Nanobody designs against a cytochrome b5 heme-binding domain

The nanobody covers a patch of helices and loops where aromatic and aliphatic side chains lie alongside charged ones. This surface belongs to the target, a cytochrome b5 heme-binding domain-containing protein from placental mammals.

Target sequence: MLHMGRAVELILDQEEDQPIYMAVKGVVFDVTSGKEFYGRGAPYNALTGKDSTRGVAKMSLDPADLTHDTTGLTAEELESLDDVFTKVYKAKYPIVGYTARRILNEDGSPNLDFKPEDQPHFDIKDEF

Starting nanobody: QVQLQESGGGLVQPGGSLRLSCAASGFTLSTEYMSWVRQAPGEGREWVSDIISSDGRTFYADSVKGRFTIARDNVKNTLYLLMDSLKSDDTAVYYCARIDRFDVDEDEFVKHWGQGTQVTVSS

Predicted starting complex, target first:
């Protein structure tokens, strides 16, 4: 199975014994090891089960910001997003896939410019 | 111009109580994601408690749950940590923090730190 370009559909799953997933910049992370913050009843839980790129960029848990949409973000917010994406999510949590929006064009064709993210702590070599 | 100033620390016996205060100036505390974080000698920083922006929901680390209470006074622009049933393991410098990212463990992801207040629990 090729892991590069693999789409992972996010499912809002609040079951206690299941992996906890969230997406940032179209990259799906397993945040289970951070369940003190992301788990059921925990402070960052609202970010889970969806692409929360906007909320991460703005440090916001408002429902309107729990979306992938970066329209209207300031340069500072976009810089903050990239910084947190690298230093928190890629550094602490394994990548398990990518959202369809990241690996496909809007017309459903493959995004030929797609590149997977590097992770020094986790080897996601499912290619063969 | 932006300042967080903690007070209320001190020496207390096990089982005792303290109230920490964090006076904020230069910003409106109730619109911010605020945390208490502590650091014992020779240890990394440990998250203690959060209060989320305007909805006011509170969260606690398992180690302090049921003993500590975070609160804020929007009129005085002040954050509190009410500490009951103190144990020797609670000995640390306590910081209030204005959080810039969903991660309290990294200094650069804290928008502003207070100066810290020492809490010592000793028999």
């Amino acid at each position: 199975m090729l892991h590069m370009g693999r789409a992972v559909e996010l499912i809002l799953d609040q079951e206690e014994d299941q992996p906890i997933y969230m997406a940032v910049k179209g990259v799906v992370f397993d945040v289970t090891s951070g369940k003190e913050f992301y788990g059921r009843g925990a402070p960052y839980n609202a970010l889970t089960g969806k692409d929360s790129t906007r909320g991460v960029a703005k440090m916001s848990l408002d429902p309107a910001d729990l979306t992938h949409d970066t329209t209207g973000l300031t340069a500072e917010e976009l810089e903050s997003l990239d910084d947190v994406f690298t230093k928190v999510y890629k550094a602490k949590y394994p990548i398990v896939g990518y959202t369809a929006r990241r690996i496909l064009n809007e017309d459903g064709s493959p995004n030929l410019d797609f590149k997977p993210e590097d992770q020094p702590h986790f080897d996601i070599k499912d290619e063969f | 111009q932006v300042q967080l100033q903690e007070s209320g620390g001190g020496l207390v016996q096990p089982g005792g109580s303290l109230r920490l205060s964090c006076a904020a100036s230069g910003f409106t505390l109730s619109t911010e994601y605020m945390s208490w974080v502590r650091q014992a000698p020779g240890e990394g920083r440990e998250w203690v408690s959060d209060i989320i922006s305007s909805d006011g929901r509170t969260f606690y680390a398992d180690s302090v749950k049921g003993r500590f209470t975070i609160a804020r006074d929007n009129v005085k622009n002040t954050l509190y940590l009410l500490m009951d049933s103190l144990k020797s393991d609670d000995t640390a410098v306590y910081y209030c923090a204005r959080i810039d990212r969903f991660d309290v463990d990294e200094d650069e992801f804290v928008k502003h730190w207070g100066q810290g207040t020492q809490v010592t629990v000793s028999s």

All structures and outcomes here are computed, and none has been checked by experiment. Each design changes the template, meaning the best design so far. Numbering is sequential rather than by an antibody scheme, and residues are the binder's unless marked as the target's.

1. Problem: Is F102L bad news for binding? Solution: Yes, predicted binding is weaker. In the template, F102 in CDR3 nestles among target Y44, L47, V56, M59, S60 and L61. With leucine, the binder cannot be placed reliably, which suggests that this largely nonpolar site needs the broad ring.

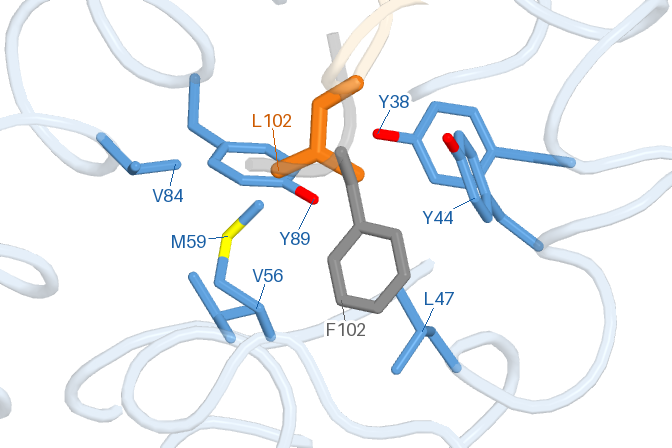
F102L near target Y44, L47, V56 and M59, with the old side chain gray, the new one orange and target residues blue. Throughout, dashed lines are the polar contacts of just the one model drawn; the description keeps to bonds found in a majority of the models.

2. Problem: Could F102Q weaken the interaction? Solution: Yes, it is expected to. Glutamine offers a polar amide to the greasy site around target L47, V56 and M59, probably a poor substitute for phenylalanine. No dependable binding arrangement emerges.

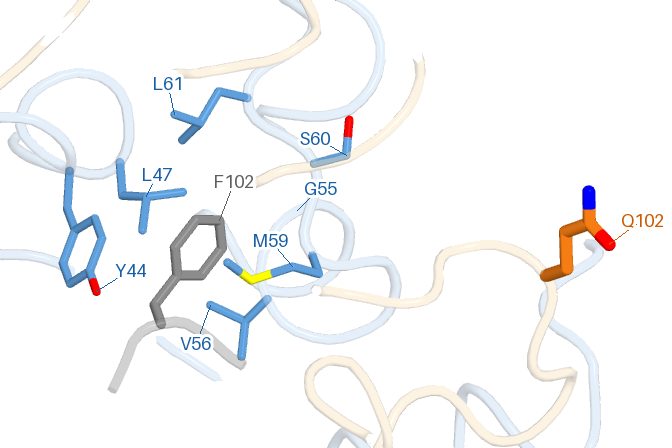
F102Q, laid onto the template's pose, with target Y44, L47, V56 and M59.

3. Problem: Is F59L worth pursuing? Solution: No, it is predicted to bind worse. F59 in CDR2 lies against the target loop of G41, A42 and P43. Flat rings often sit well on proline and exposed backbone, and branched leucine may fit less closely, although its contacts are uncertain.

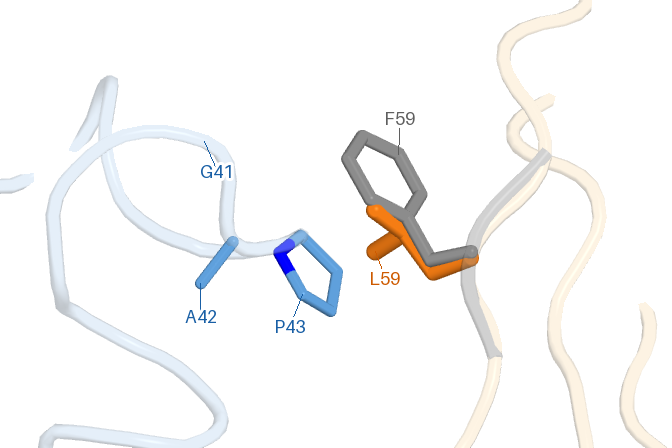
F59L, laid onto the template's pose, with target G41, A42 and P43.

4. Problem: Does R101Y spell trouble for binding? Solution: Yes, modelled binding declines. R101 in CDR3 hydrogen-bonds to target S80 and rests against target V84. Tyrosine is stiffer and uncharged, so it may be unable to reproduce that reach. The design has no convincing placement.

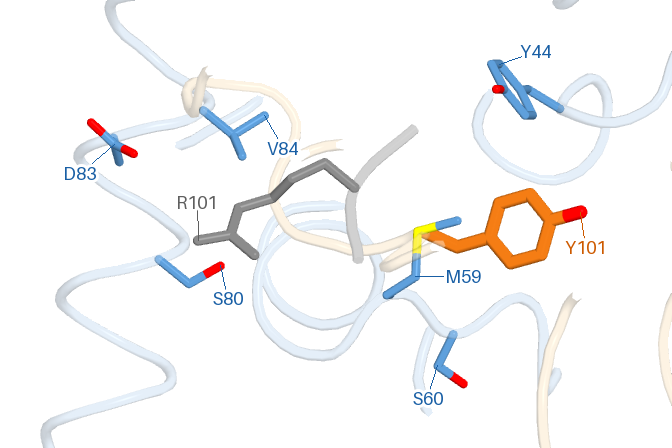
R101Y, laid onto the template's pose, with target S80, D83 and V84.

5. Problem: Could R101A loosen the binder's hold? Solution: Yes, that is the prediction. Alanine is too short for arginine's contacts with target S80 and V84, and the complex becomes uncertain. Since large and small replacements both do worse, arginine's flexible length or charged tip probably matters.

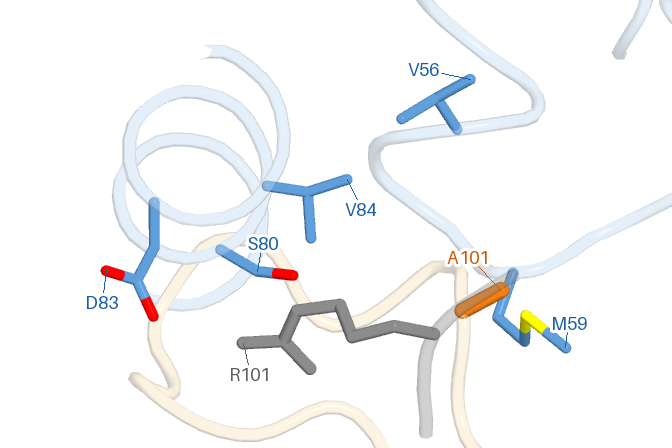
R101A, laid onto the template's pose, with target S80, D83 and V84.

6. Problem: Is R57D with R101Y worth following up? Solution: No, computed binding is poorer. R57 in CDR2 has no consistent target contact in the template, and reversing its charge does not rescue the tyrosine that already did worse alone. Where this design sits is unclear.

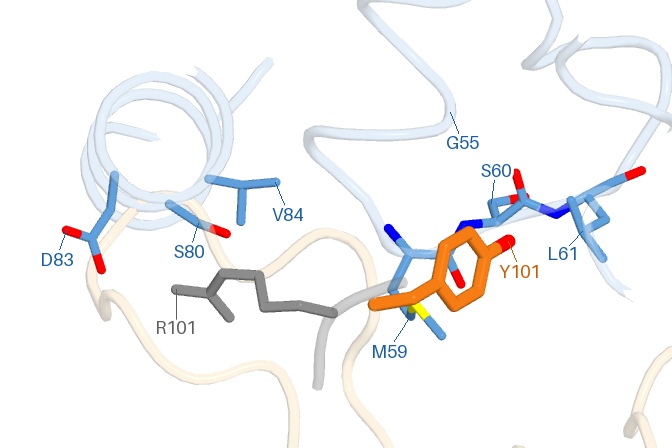
R101Y, laid onto the template's pose, with target M59, S80, D83 and V84.

7. Problem: Is Y33S bad news for binding? Solution: No, the prediction is neither better nor worse. Y33 in CDR1 leans on target M59, and serine removes its ring. That contact may be dispensable here, but the design cannot be placed with confidence, so doubt remains. The starting nanobody is still the template.

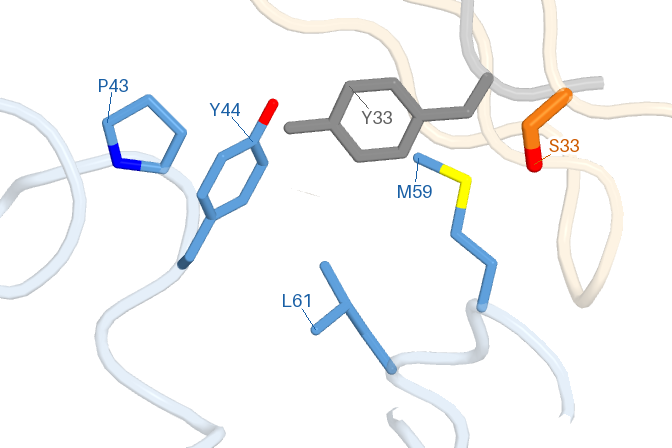
Y33S beside target P43, Y44, M59 and L61.

8. Problem: Could V104T weaken the interaction? Solution: Unlikely; it is predicted to strengthen it. Both valine and threonine at this CDR3 position touch target F37. Threonine keeps the branched shape and adds a hydroxyl, which may suit a partly exposed spot, but the contacts do not explain the gain. V104T enters the template.

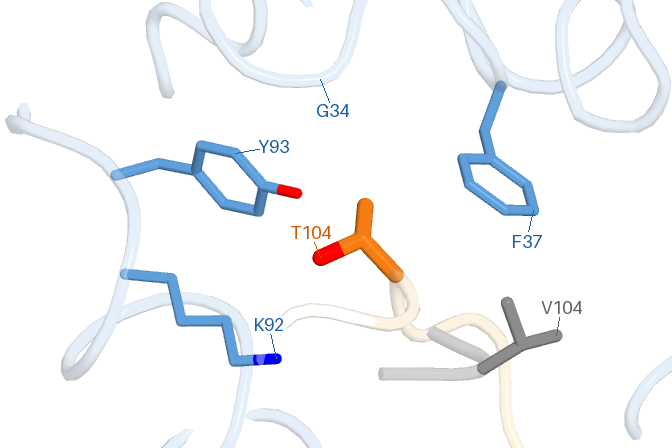
V104T near target F37, K92 and Y93, with the old binder laid onto the new pose.

9. Problem: Is S54G with E106R worth pursuing? Solution: Yes, it is predicted to bind better. Position 54 in CDR2 makes no lasting contact either way. In CDR3, E106 only grazes target K92, whereas R106 lies against target F37 and hydrogen-bonds to target Y44. These contacts could explain the gain, but neither change is tested alone. Both are carried forward.

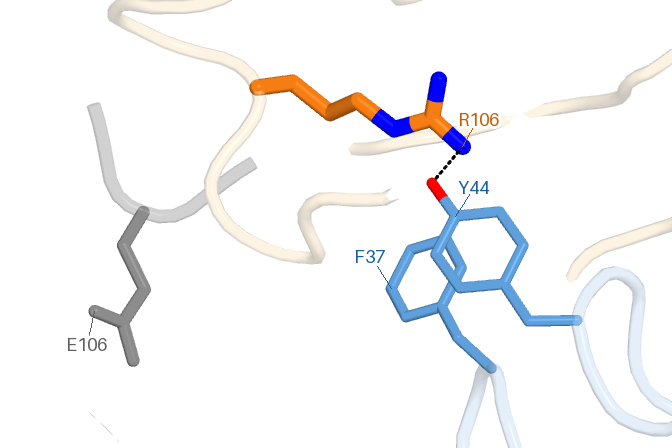
E106R near target F37 and Y44, with the old binder laid onto the new pose.

10. Problem: Are S53R and T104W together bad news? Solution: Yes, modelled binding weakens. S53 in CDR2 brushes target M59, and R53 merely skims that residue and its neighbours. W104 keeps the contact with target F37, but R106 and the D103 backbone lose their hydrogen bonds to target Y44. R106 and E108 now meet target K87, with E108 close to the like-charged target D83. The added bulk may displace CDR3, though neither change can be singled out.

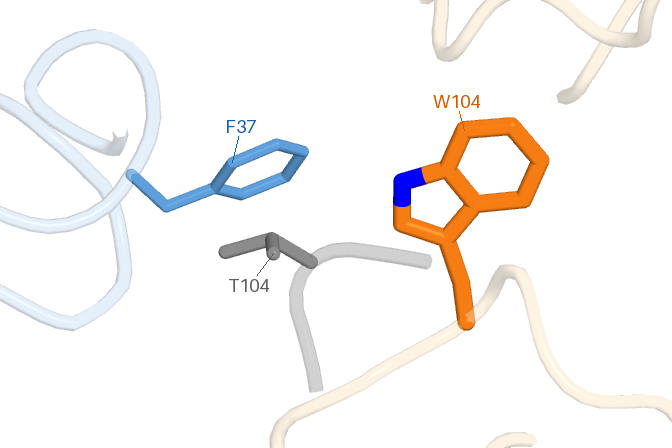
T104W beside target F37, with the old binder laid onto the new pose.

11. Problem: Could F109R weaken the interaction? Solution: Unlikely; it is expected to strengthen it greatly. F109 in CDR3 rests on target V88, while R109 lies against target F37 and hydrogen-bonds to target Y44. R106 gives up its own bond to that tyrosine and forms a salt bridge with target E36, and D50 in CDR2 meets target P43. The arginines seem to divide the work, each pairing aromatic contact with a polar bond. F109R joins the template.

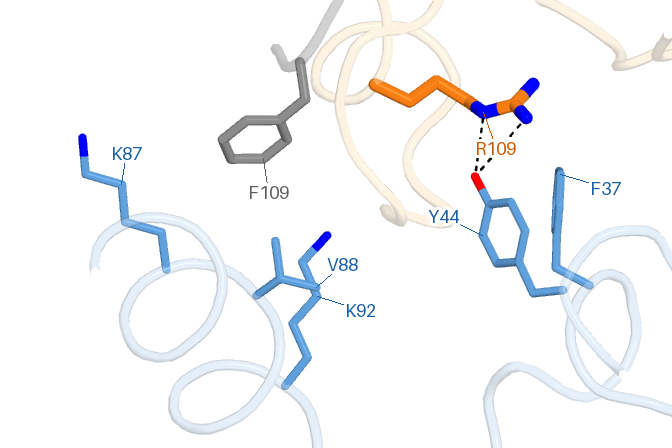
F109R among target F37, Y44, K87 and V88.

12. Problem: Is F102L worth pursuing in this template? Solution: No, it is predicted to bind far worse. Leucine still reaches target Y44, L47 and M59 but loses target V56 and L61. As design 1 suggests, being hydrophobic seems insufficient without the size to fill this site.

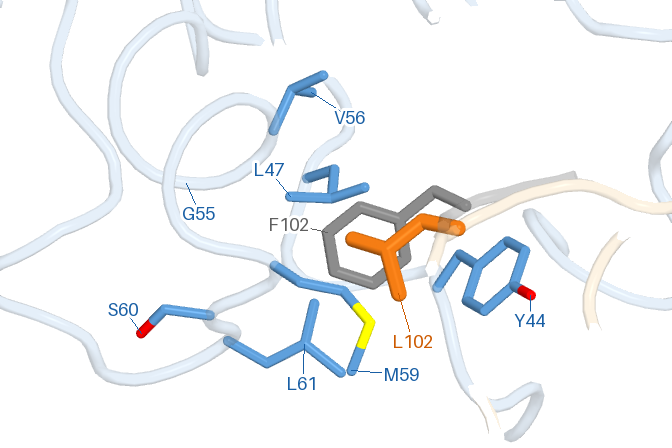
F102L among target Y44, L47, V56, M59 and L61.

13. Problem: Is Y33R bad news for binding? Solution: Yes, predicted binding falls sharply. Y33 now touches target Y44 and M59, and arginine leaves the binder without a trustworthy placement. Serine made little difference in an earlier template, so the trouble may be a long, charged side chain beside nonpolar surface, or the ring may matter more now.

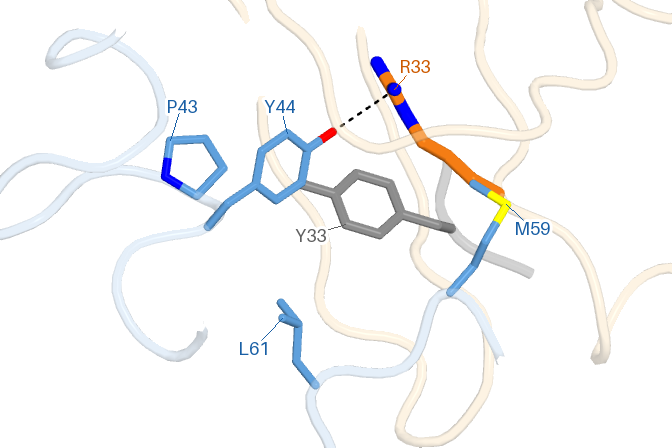
Y33R beside target P43, Y44, M59 and L61.

14. Problem: Could D103Y with T104W weaken the interaction? Solution: Yes, a large loss is predicted. D103 in CDR3 forms a salt bridge with target K92, touches target V88 and hydrogen-bonds through its backbone to target Y44, while T104 meets target F37. The bulky replacements remove the charge and may crowd the loop. No reliable arrangement shows how the blame divides.

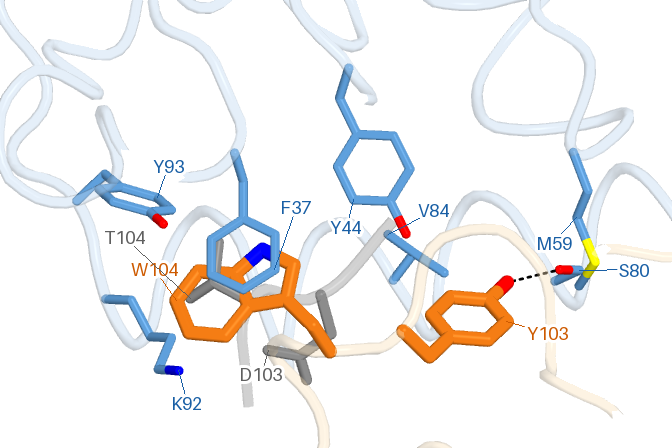
D103Y and T104W near target F37, Y44, V84 and K92.

15. Problem: Does D103L merit pursuit? Solution: No, computed binding is far worse. Leucine keeps the backbone bond to target Y44 and touches target V84 and V88, but cannot form the salt bridge. T104 picks up a hydrogen bond to target K92, while framework W47 loses target F37 and D50 loses target P43. The new contacts apparently cannot replace the charge pair.

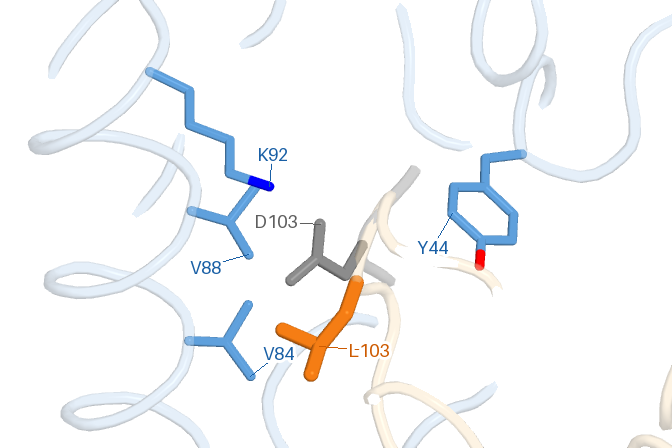
D103L near target Y44, V84, V88 and K92.

16. Problem: Do F59V and D103W together spell trouble? Solution: Yes, predicted binding is much weaker. The design removes both the ring covering target G41, A42 and P43 and the charge facing target K92, and its placement is doubtful. Either loss could contribute, since other replacements at each position also do worse.

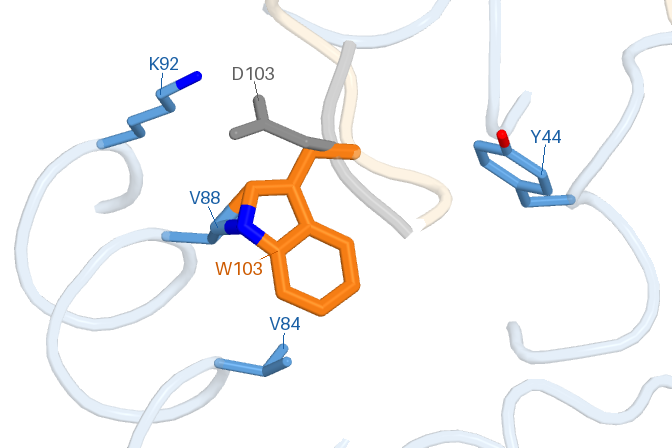
D103W near target Y44, V84, V88 and K92.

17. Problem: Could S53P weaken the interaction? Solution: Unlikely; binding is expected to stay similar. Serine only brushes target M59, and proline makes no steady contact. This CDR2 position seems to contribute little and to tolerate a stiffer backbone. The template keeps serine.

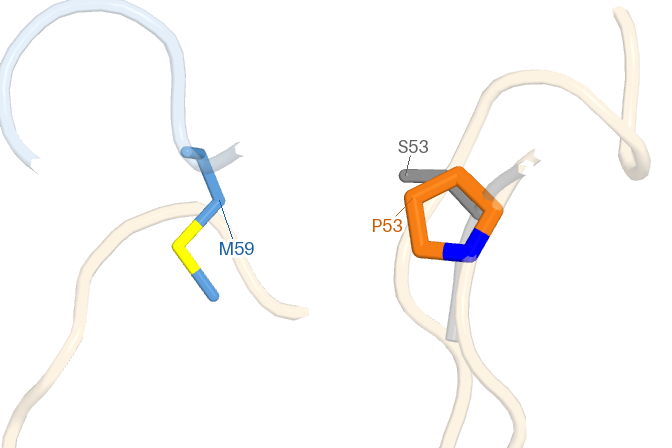
S53P beside target M59.

18. Problem: Is I99Y with D100F worth pursuing? Solution: No, it is predicted to bind far worse. In CDR3, position 99 still presses on target M59 and position 100 still just grazes it. R101 gains contact with target V88 and T104 hydrogen-bonds to target Y93, but W47 loses target F37 and P43, and D50 also leaves that proline. The larger rings may tilt the binder, though their separate effects are unknown.

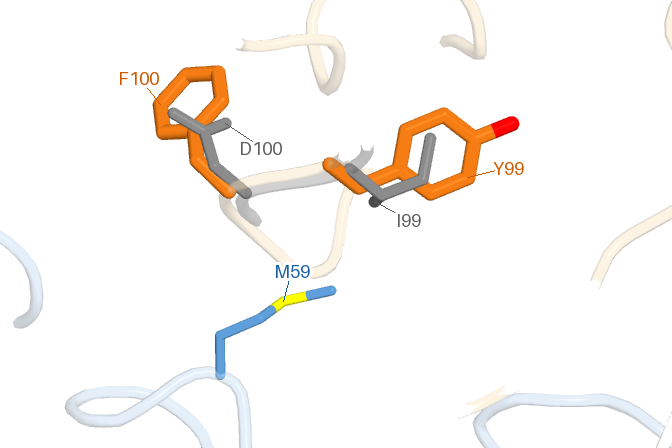
I99Y and D100F beside target M59.

The best design overall is design 11, which carries S54G, V104T, E106R and F109R. It is predicted to bind far better than the starting nanobody, and its interface is modelled with confidence.

Final nanobody: QVQLQESGGGLVQPGGSLRLSCAASGFTLSTEYMSWVRQAPGEGREWVSDIISGDGRTFYADSVKGRFTIARDNVKNTLYLLMDSLKSDDTAVYYCARIDRFDTDRDERVKHWGQGTQVTVSS

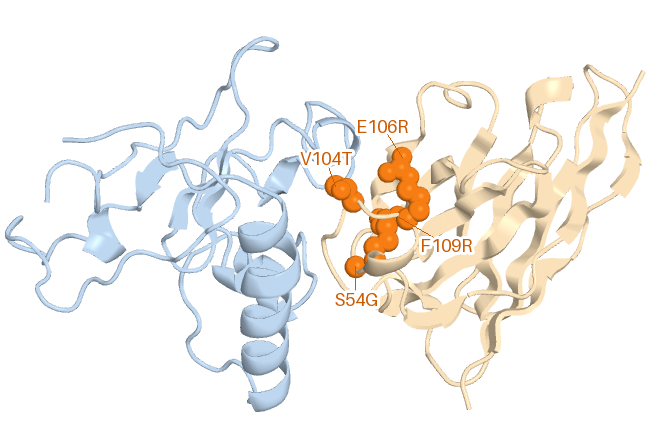
The whole final complex, with the target pale blue, the binder pale orange and side chains that differ from the start as orange spheres.

Against this target, the predictions favor aromatic rings at the nonpolar sites: F102 among target Y44, L47, V56, M59 and L61, and F59 over the target loop from G41 to P43. Y33, W47 and I99 supply surrounding contacts. They also favor matched charges, with D103 facing target K92, R106 facing target E36, and R101 pairing with target D83 in the final complex. Beside target F37, they prefer a small threonine at 104 and an arginine at 109 that can hydrogen-bond to target Y44.

The predictions argue against smaller side chains at 59 or 102, removing the charge at 101 or 103, and arginine at 33. Bulky rings at 99, 100 and 104 also look unfavorable, although they appear only in combined changes. Extra contacts seem a poor trade when they cost the hydrogen bonds to target Y44 or pull W47 and D50 away from target F37 and P43.